# Side-chain edits in a minibinder for phosphomevalonate dehydratase

The target is phosphomevalonate dehydratase, or possibly one domain of it.

Target sequence: MNVQVIVKGKTKGALLVSRNPINFLGGIDKKTGLVRDENHDLFGKSIANKILVFPFGVGSSVGAYTIYSLKYNKRAPLAMICLKADITTASGCAISNIPLVVVPKRDYESLKDGSKVSLDAIKGNIL

Starting minibinder: EKKKYFFIDEELLKKLLRKFPEFLKKNPDDEDIEEKFSSYFKEIKRLFREHAEKNGIDDDYFIFF

The predicted pose of the binder on its target:
């Protein structure tokens, strides 16, 4: 599938798919990558070393710093795939060198949790 | 043929990194981080808006607040 590239990069990995927006500051433990929001569909799972799929980020702009802290702690996702890129997520990914892409809703809905994919956020495709 | 572009191109990335305090990059657990980062993030938002306006980028794929 073709994607819109926000932050360039390449990676391969397993998808971790959420249908809920992510509050990085309030909902993610920056030391472990665990989803700590008990009302989130990823609760109790770690986003570390996954290709994280979610609709968009919500919450405080300090969430960009949470993304940076995750990278510093080696608990960041390998990449992010979104329906829309909010400034918090985009800036956090940019300063952390985490590939970030946006996909149309139909393609987003086709992404299967646990599937292994190759993300080419330079050419703008997922295989 | 459509040209490929990255919303965060090399010019924007350089501006972002130049504005990111070196202390924050080295010490993510700094106790006053929220105050320091909020000021930095205000500048990030300005850079993103200027970049989008300068390049005529449609925000169909992007949330500006």

All structures, and all effects on binding inferred from them, are computed rather than measured.

## The target's strand edge and helical face

Trial 1 is F7H+F20R. The binder's Phe7 makes a backbone hydrogen bond with target Val5 and rests on Ile6, while its Phe20 lies against target Tyr68 and Ile95. Under F7H+F20R, predicted affinity goes down. His7 only grazes target Gln4, Arg20 keeps Ile95 but not Tyr68, and the binder's Phe6 loses its packing. Polar side chains may suit these largely nonpolar spots poorly, though the two effects cannot be separated.

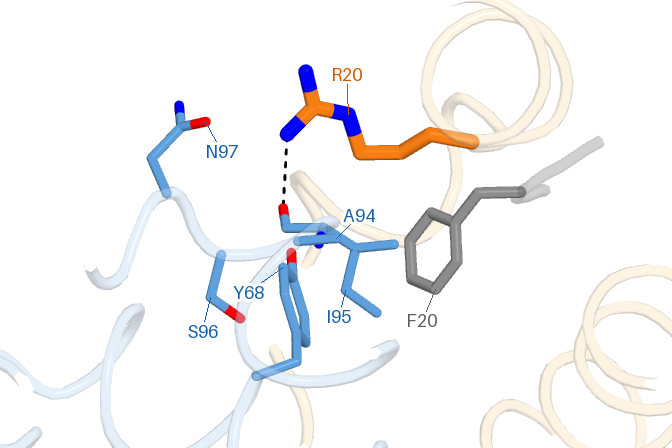
F20R near target Tyr68, Ala94 and Ile95, with the old side chain in gray, the new one in orange and target residues in blue. Here and below, any dashes link polar atoms that lie close in one sampled model; a bond that most other predictions lack is treated as absent in the text.

Trial 2 is I44N, in the binder's third helix, where Ile44 sits against target Ser91. With I44N in place, modelled binding is weaker than for the working design, which is still the starting sequence. Asn44 forms a hydrogen bond to Ser91, but the binder's Phe7 loses its hold on the target strand. The new bond may not repay the cost of moving an amide out of water and in among nonpolar neighbours.

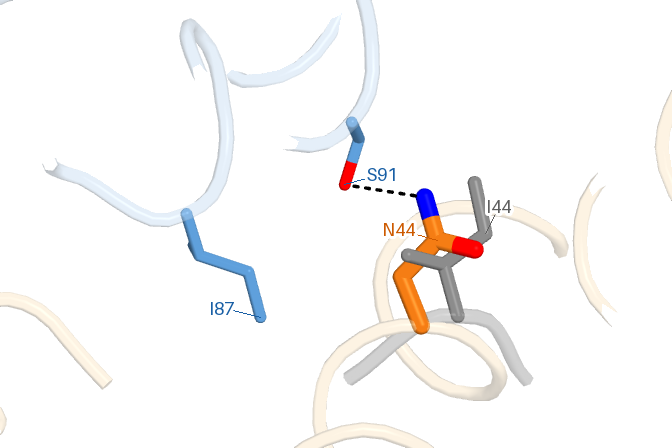
I44N beside target Ile87 and Ser91.

Trial 3 is F41I+F62I. Phe41, in the same helix, spans target Ser61, Ala64, Ile87 and Thr88. Phe62, in the binder's C-terminal loop, covers target Ile6, Ala85, Asp86, Ile87 and Ala90. From what the model says, the pair likely diminishes binding. Ile41 retains only Ser61, and Ile62 merely brushes Ala85. Isoleucine is hydrophobic too, but apparently lacks the reach of a phenyl ring.

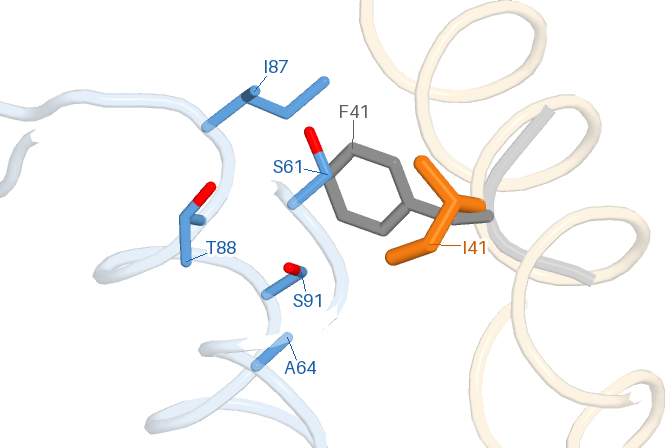
F41I among target Ser61, Ala64, Ile87, Thr88 and Ser91.

Trial 4 is K26L, in the binder's second helix, where Lys26 hardly reaches target Tyr72. If you make this edit, binding is expected to fall. Leu26 is just as peripheral, skimming target Tyr65. Elsewhere, the binder's Leu17 leaves target Ile95 and its Lys25 loses a backbone hydrogen bond to target Tyr68. A shift of the surrounding segment may be responsible, since the edited residue's own contacts explain little.

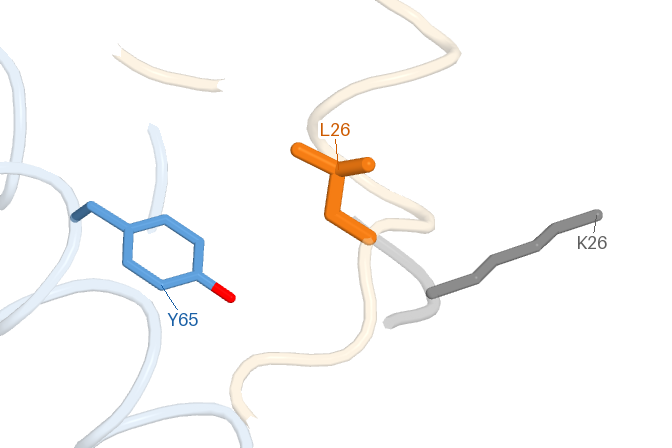
K26L near target Tyr65.

Trial 5 is L17Y+L24P. Leu17, in the binder's first helix, leans on target Ile95, and Leu24, in the second, lightly meets target Tyr65 and Tyr68. Under L17Y+L24P, computed affinity drops. Tyr17 still contacts Ile95 and Pro24 stays marginal, but the binder's Phe20 and Lys25 both lose Tyr68. Proline has no backbone NH and could distort this helix, although the bulkier tyrosine may also contribute.

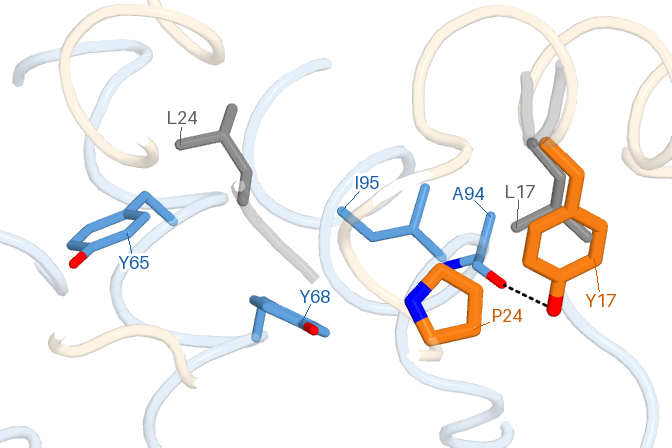
L17Y+L24P with target Tyr65, Tyr68, Ala94 and Ile95.

## Aromatic side chains facing Ile87, Tyr68 and Tyr65

Trial 6 is F64W, near the binder's C-terminus, where Phe64 rests on target Ile87. With F64W in place, predicted binding is stronger than for the working design, and the edit is carried forward. Trp64 has the same partner, and its larger indole ring plausibly covers more of that hydrophobic side chain. The binder's Tyr5 also settles against target Gln4, while some contacts elsewhere lapse.

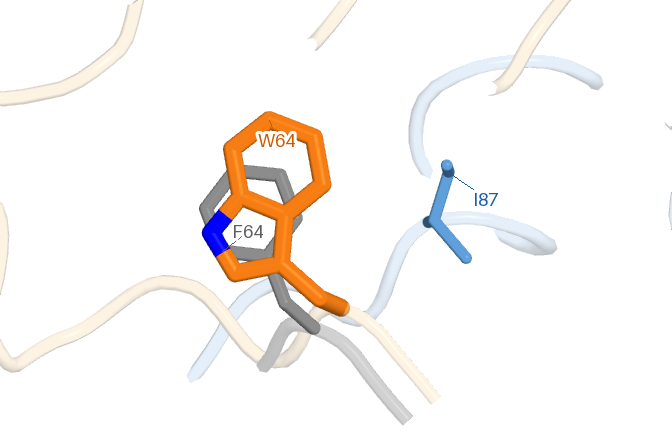
F64W next to target Ile87.

Trial 7 is F20V, at the binder loop residue that bridges target Tyr68 and Ile95. The model suggests that F20V likely diminishes binding. Val20 holds Ile95 alone, as arginine did, although the binder's Leu24 now packs against target Tyr65. Neither a long charged side chain nor a short nonpolar one preserves the Tyr68 contact, which points to a role for the aromatic ring.

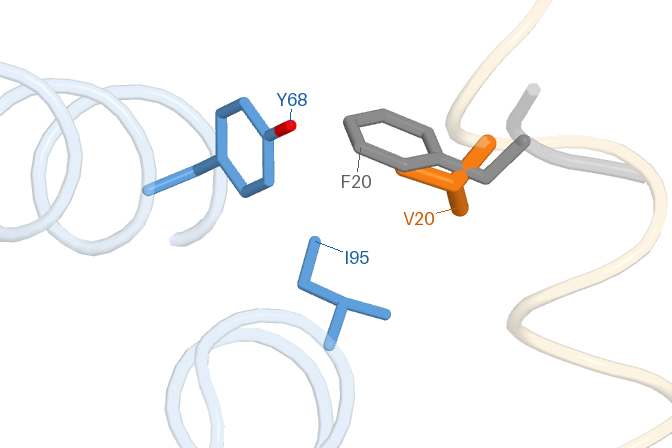
F20V with target Tyr68 and Ile95.

Trial 8 is F37M+D59T. In the working design, Phe37 of the third helix lies across target Ser61, Val62, Ala64 and Tyr65, whereas the binder's loop residue Asp59 has no lasting partner. If you make both edits, predicted binding goes down. Met37 keeps Val62 and Tyr65 but gives up Ser61 and Ala64, and Thr59 remains unengaged. A slender methionine may cover this surface less well than a ring, but the trial does not isolate that effect.

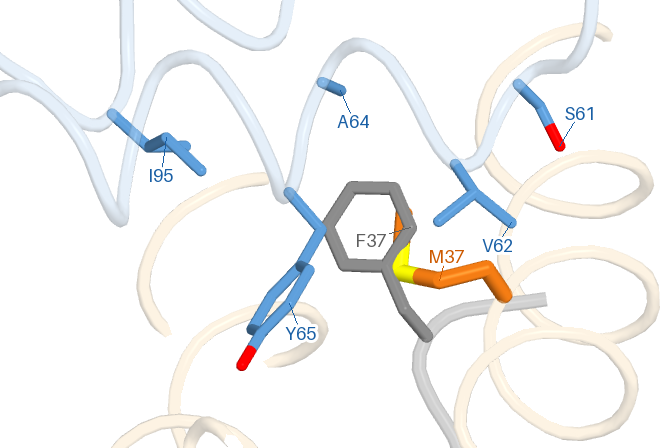
F37M among target Ser61, Val62, Ala64, Tyr65 and Ile95.

## The binder's helices and flanking loops

Trial 9 is E10D, in the binder's first helix. Glu10 formed a salt bridge with target Lys8 in the starting complex, but has no persistent contact in the working design. Under E10D, modelled affinity goes up, and the edit joins F64W. Asp10 has no persistent contact either. The binder's Phe6 gains a backbone hydrogen bond to target Gln4 and its Ile8 reaches target Ala90, while its Tyr61 loses a backbone bond to target Ala85. Any benefit seems indirect, perhaps through the way the shorter acid positions the preceding loop.

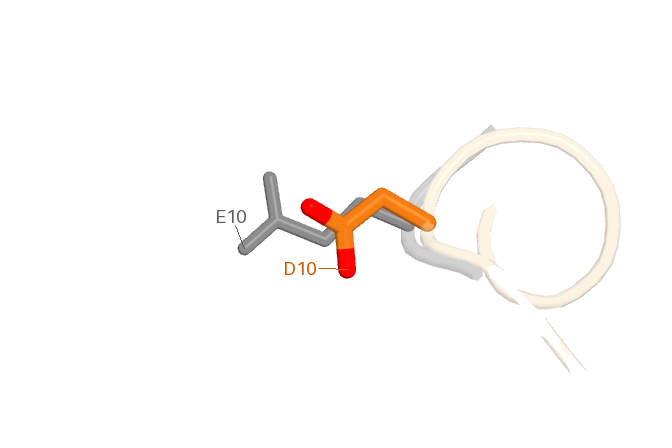
E10D, with no target residue near enough to be drawn.

Trial 10 is F48Q. In the binder's third helix, Phe48 nestles against target Ile87, Ala90 and Ser91. With F48Q in place, binding is predicted to be much weaker than for the working design. Gln48 keeps Ile87 and forms a hydrogen bond to Ser91, but loses Ala90, and the binder's Ile44 also comes away from Ser91. As with I44N, a polar bond to this serine seems a poor exchange for nonpolar packing.

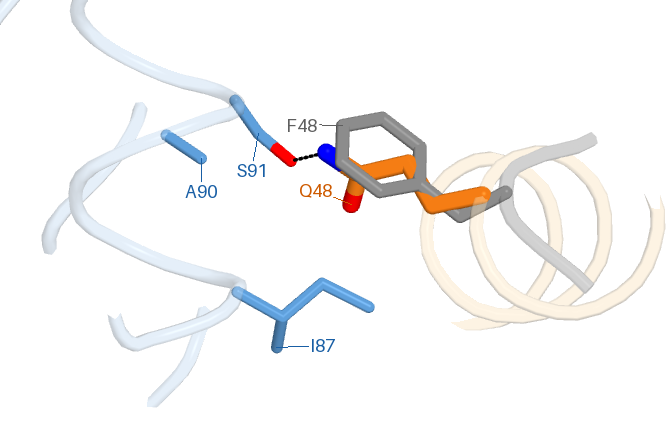
F48Q with target Ile87, Ala90 and Ser91.

Trial 11 applies F20V again, now with Asp10 present. The binder's Phe20 still contacts target Tyr68 and Ile95. From what the model says, the edit likely diminishes binding by a wide margin. Val20 once more reaches only Ile95. The binder's Leu24 picks up Tyr68, but apparently cannot stand in for the missing ring.

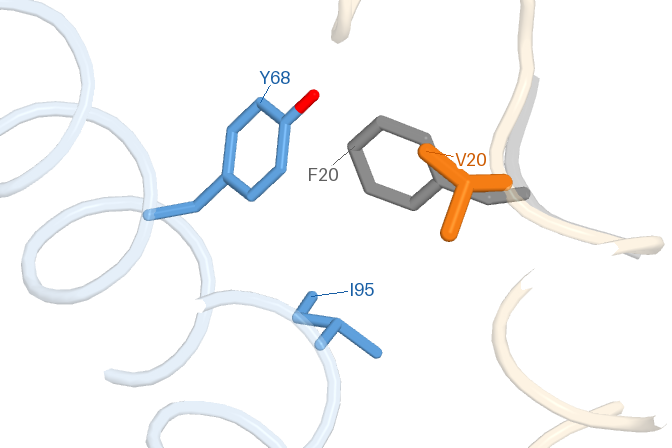
F20V in the Asp10 background, with target Tyr68 and Ile95.

Trial 12 is D59T alone. In the current working design, the binder's Asp59 accepts a hydrogen bond from target Gln4. If you make D59T, computed binding falls sharply. Thr59 finds no stable partner, and the binder's Phe6 also loses its backbone bond to Gln4. The carboxylate probably helps hold both ends of the binder at this glutamine. That bond was absent before trial 8, so it cannot account for the earlier result.

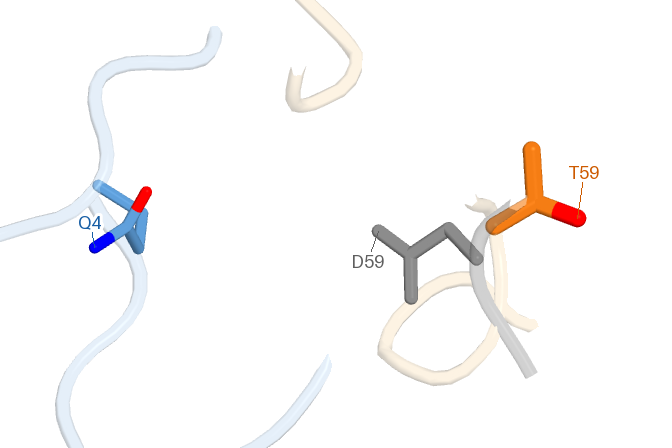
D59T near target Gln4.

## The Leu83–Ala90 segment and the interface rim

Trial 13 is I44V+Y61N. The binder's Ile44 rests on target Ser91, and its Tyr61, in the C-terminal loop, now lies against target Lys84. Under I44V+Y61N, predicted affinity rises, and both edits enter the working design. Val44 makes only slight contact with Ser91 but, unlike asparagine, keeps the position nonpolar. Asn61 retains Lys84 and adds a hydrogen bond to the backbone of target Leu83, a natural partner for a small amide. The binder's Phe20 also gains target Tyr65. Neither edit can be credited alone.

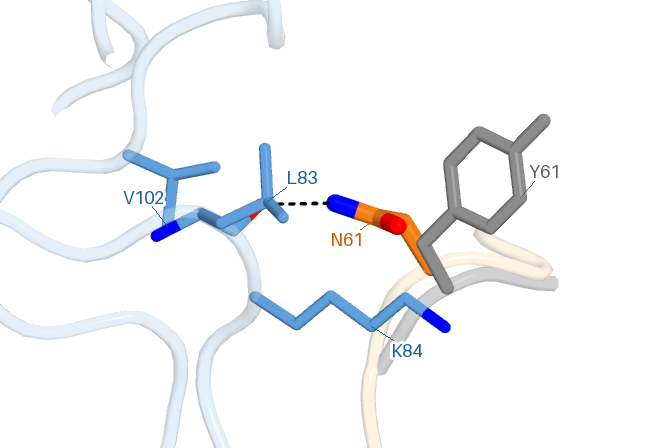
Y61N with target Leu83, Lys84 and Val102.

Trial 14 is F62I alone. The binder's Phe62 covers target Ala85, Asp86, Ile87 and Ala90. With F62I in place, modelled binding is far weaker than for the working design. Ile62 only skims target Ile6, Ala85 and Ile87. The neighbouring Asn61 trades target Leu83 and Lys84 for hydrogen bonds to Gln4 and Ala85. The ring probably both fills this site and sets the loop's position, consistent with trial 3.

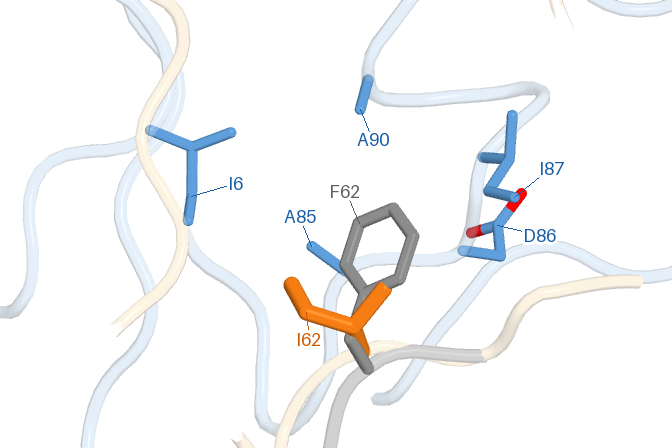
F62I among target Ile6, Ala85, Asp86, Ile87 and Ala90.

Trial 15 is F7K, in the binder's N-terminal loop, where Phe7 now only grazes target Val5 and Ile6. According to the model, F7K likely reduces binding. Lys7 grazes the same residues, while the binder's Asn61 swaps its bond to target Leu83 for a backbone bond to Ala85. Local contacts do not explain the result, although both polar replacements tried here accompany a predicted decline.

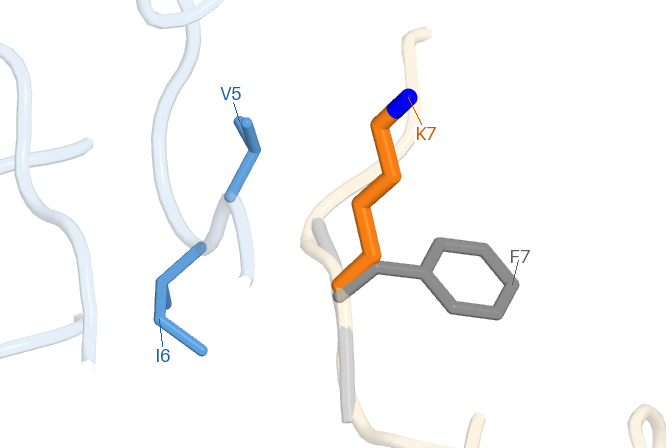
F7K beside target Val5 and Ile6.

Trial 16 is E50A, at a residue of the binder's third helix with no sustained target contact. If you make E50A, predicted binding stays about the same, and the edit is not adopted. Ala50 is equally uninvolved, and other contacts are unchanged. Alanine suits a helix, and the charge here appears dispensable.

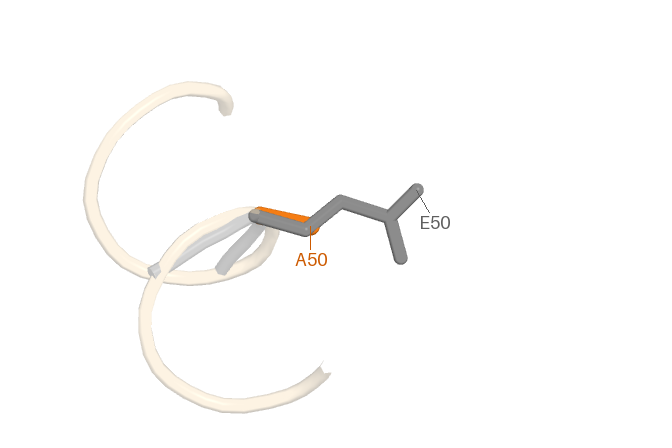
E50A, with no target residue within drawing range.

Trial 17 is Y40N, in the same helix, where Tyr40 just reaches target Ile95. Under Y40N, computed affinity drops steeply. Asn40 makes no stable target contact. The binder's Phe20 loses target Tyr65 and Tyr68, and its Leu24 moves a backbone hydrogen bond from Tyr65 to Tyr68. Tyr40 may therefore brace other interface residues, and asparagine is both smaller and less suited to a helix.

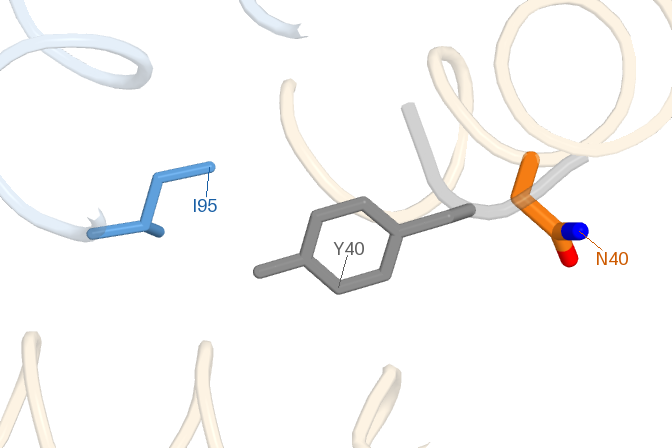
Y40N near target Ile95.

## The interface as a whole

The best design overall carries E10D+I44V+Y61N+F64W. It is predicted to bind far better than the starting design, and its interface is modelled with confidence.

Final sequence: EKKKYFFIDDELLKKLLRKFPEFLKKNPDDEDIEEKFSSYFKEVKRLFREHAEKNGIDDDNFIWF

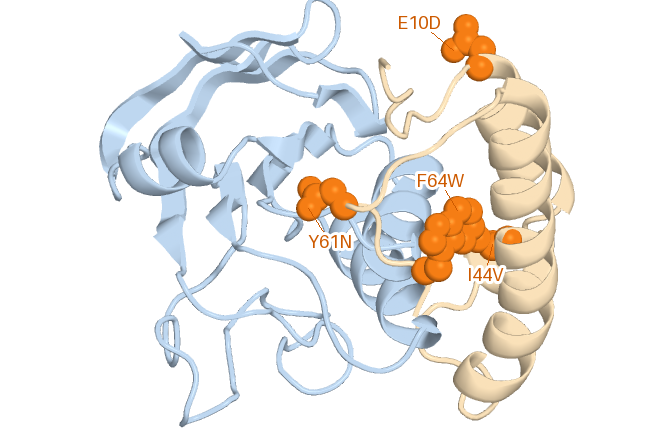
The final complex, with the target in pale blue, the binder in pale orange and side chains that differ from the start as orange spheres.

The predictions favor broad aromatic coverage of the target's helices. The clearest cases are the binder's Phe48 and Phe62, both over target Ile87 and Ala90, and its Phe20, which links target Tyr65, Tyr68 and Ile95. Tryptophan is preferred to phenylalanine at binder position 64, also on Ile87. The binder's Phe37 and Phe41 appear worth keeping, though each was changed only alongside another edit. Tyr40 seems to provide support despite little direct contact.

Polar interactions are favored at the edges. The binder's Asp59 bonds to target Gln4, and its Asn61, adopted together with Val44, bonds to the Leu83 backbone. Asp10 seems to help indirectly. The final model also has backbone pairing from the binder's Ile8 to target Ile6 and from its Ile63 to target Ala85 and Ile87, plus salt bridges from its Asp29 to target Lys30 and Lys31. Those binder residues were never varied.

The predictions discourage shrinking the central rings, even to other hydrophobic residues, and trading nonpolar packing at binder positions 44 or 48 for a hydrogen bond to target Ser91. They also warn against assuming that lightly touching positions, such as the binder's 7, 26 and 40, are free to change.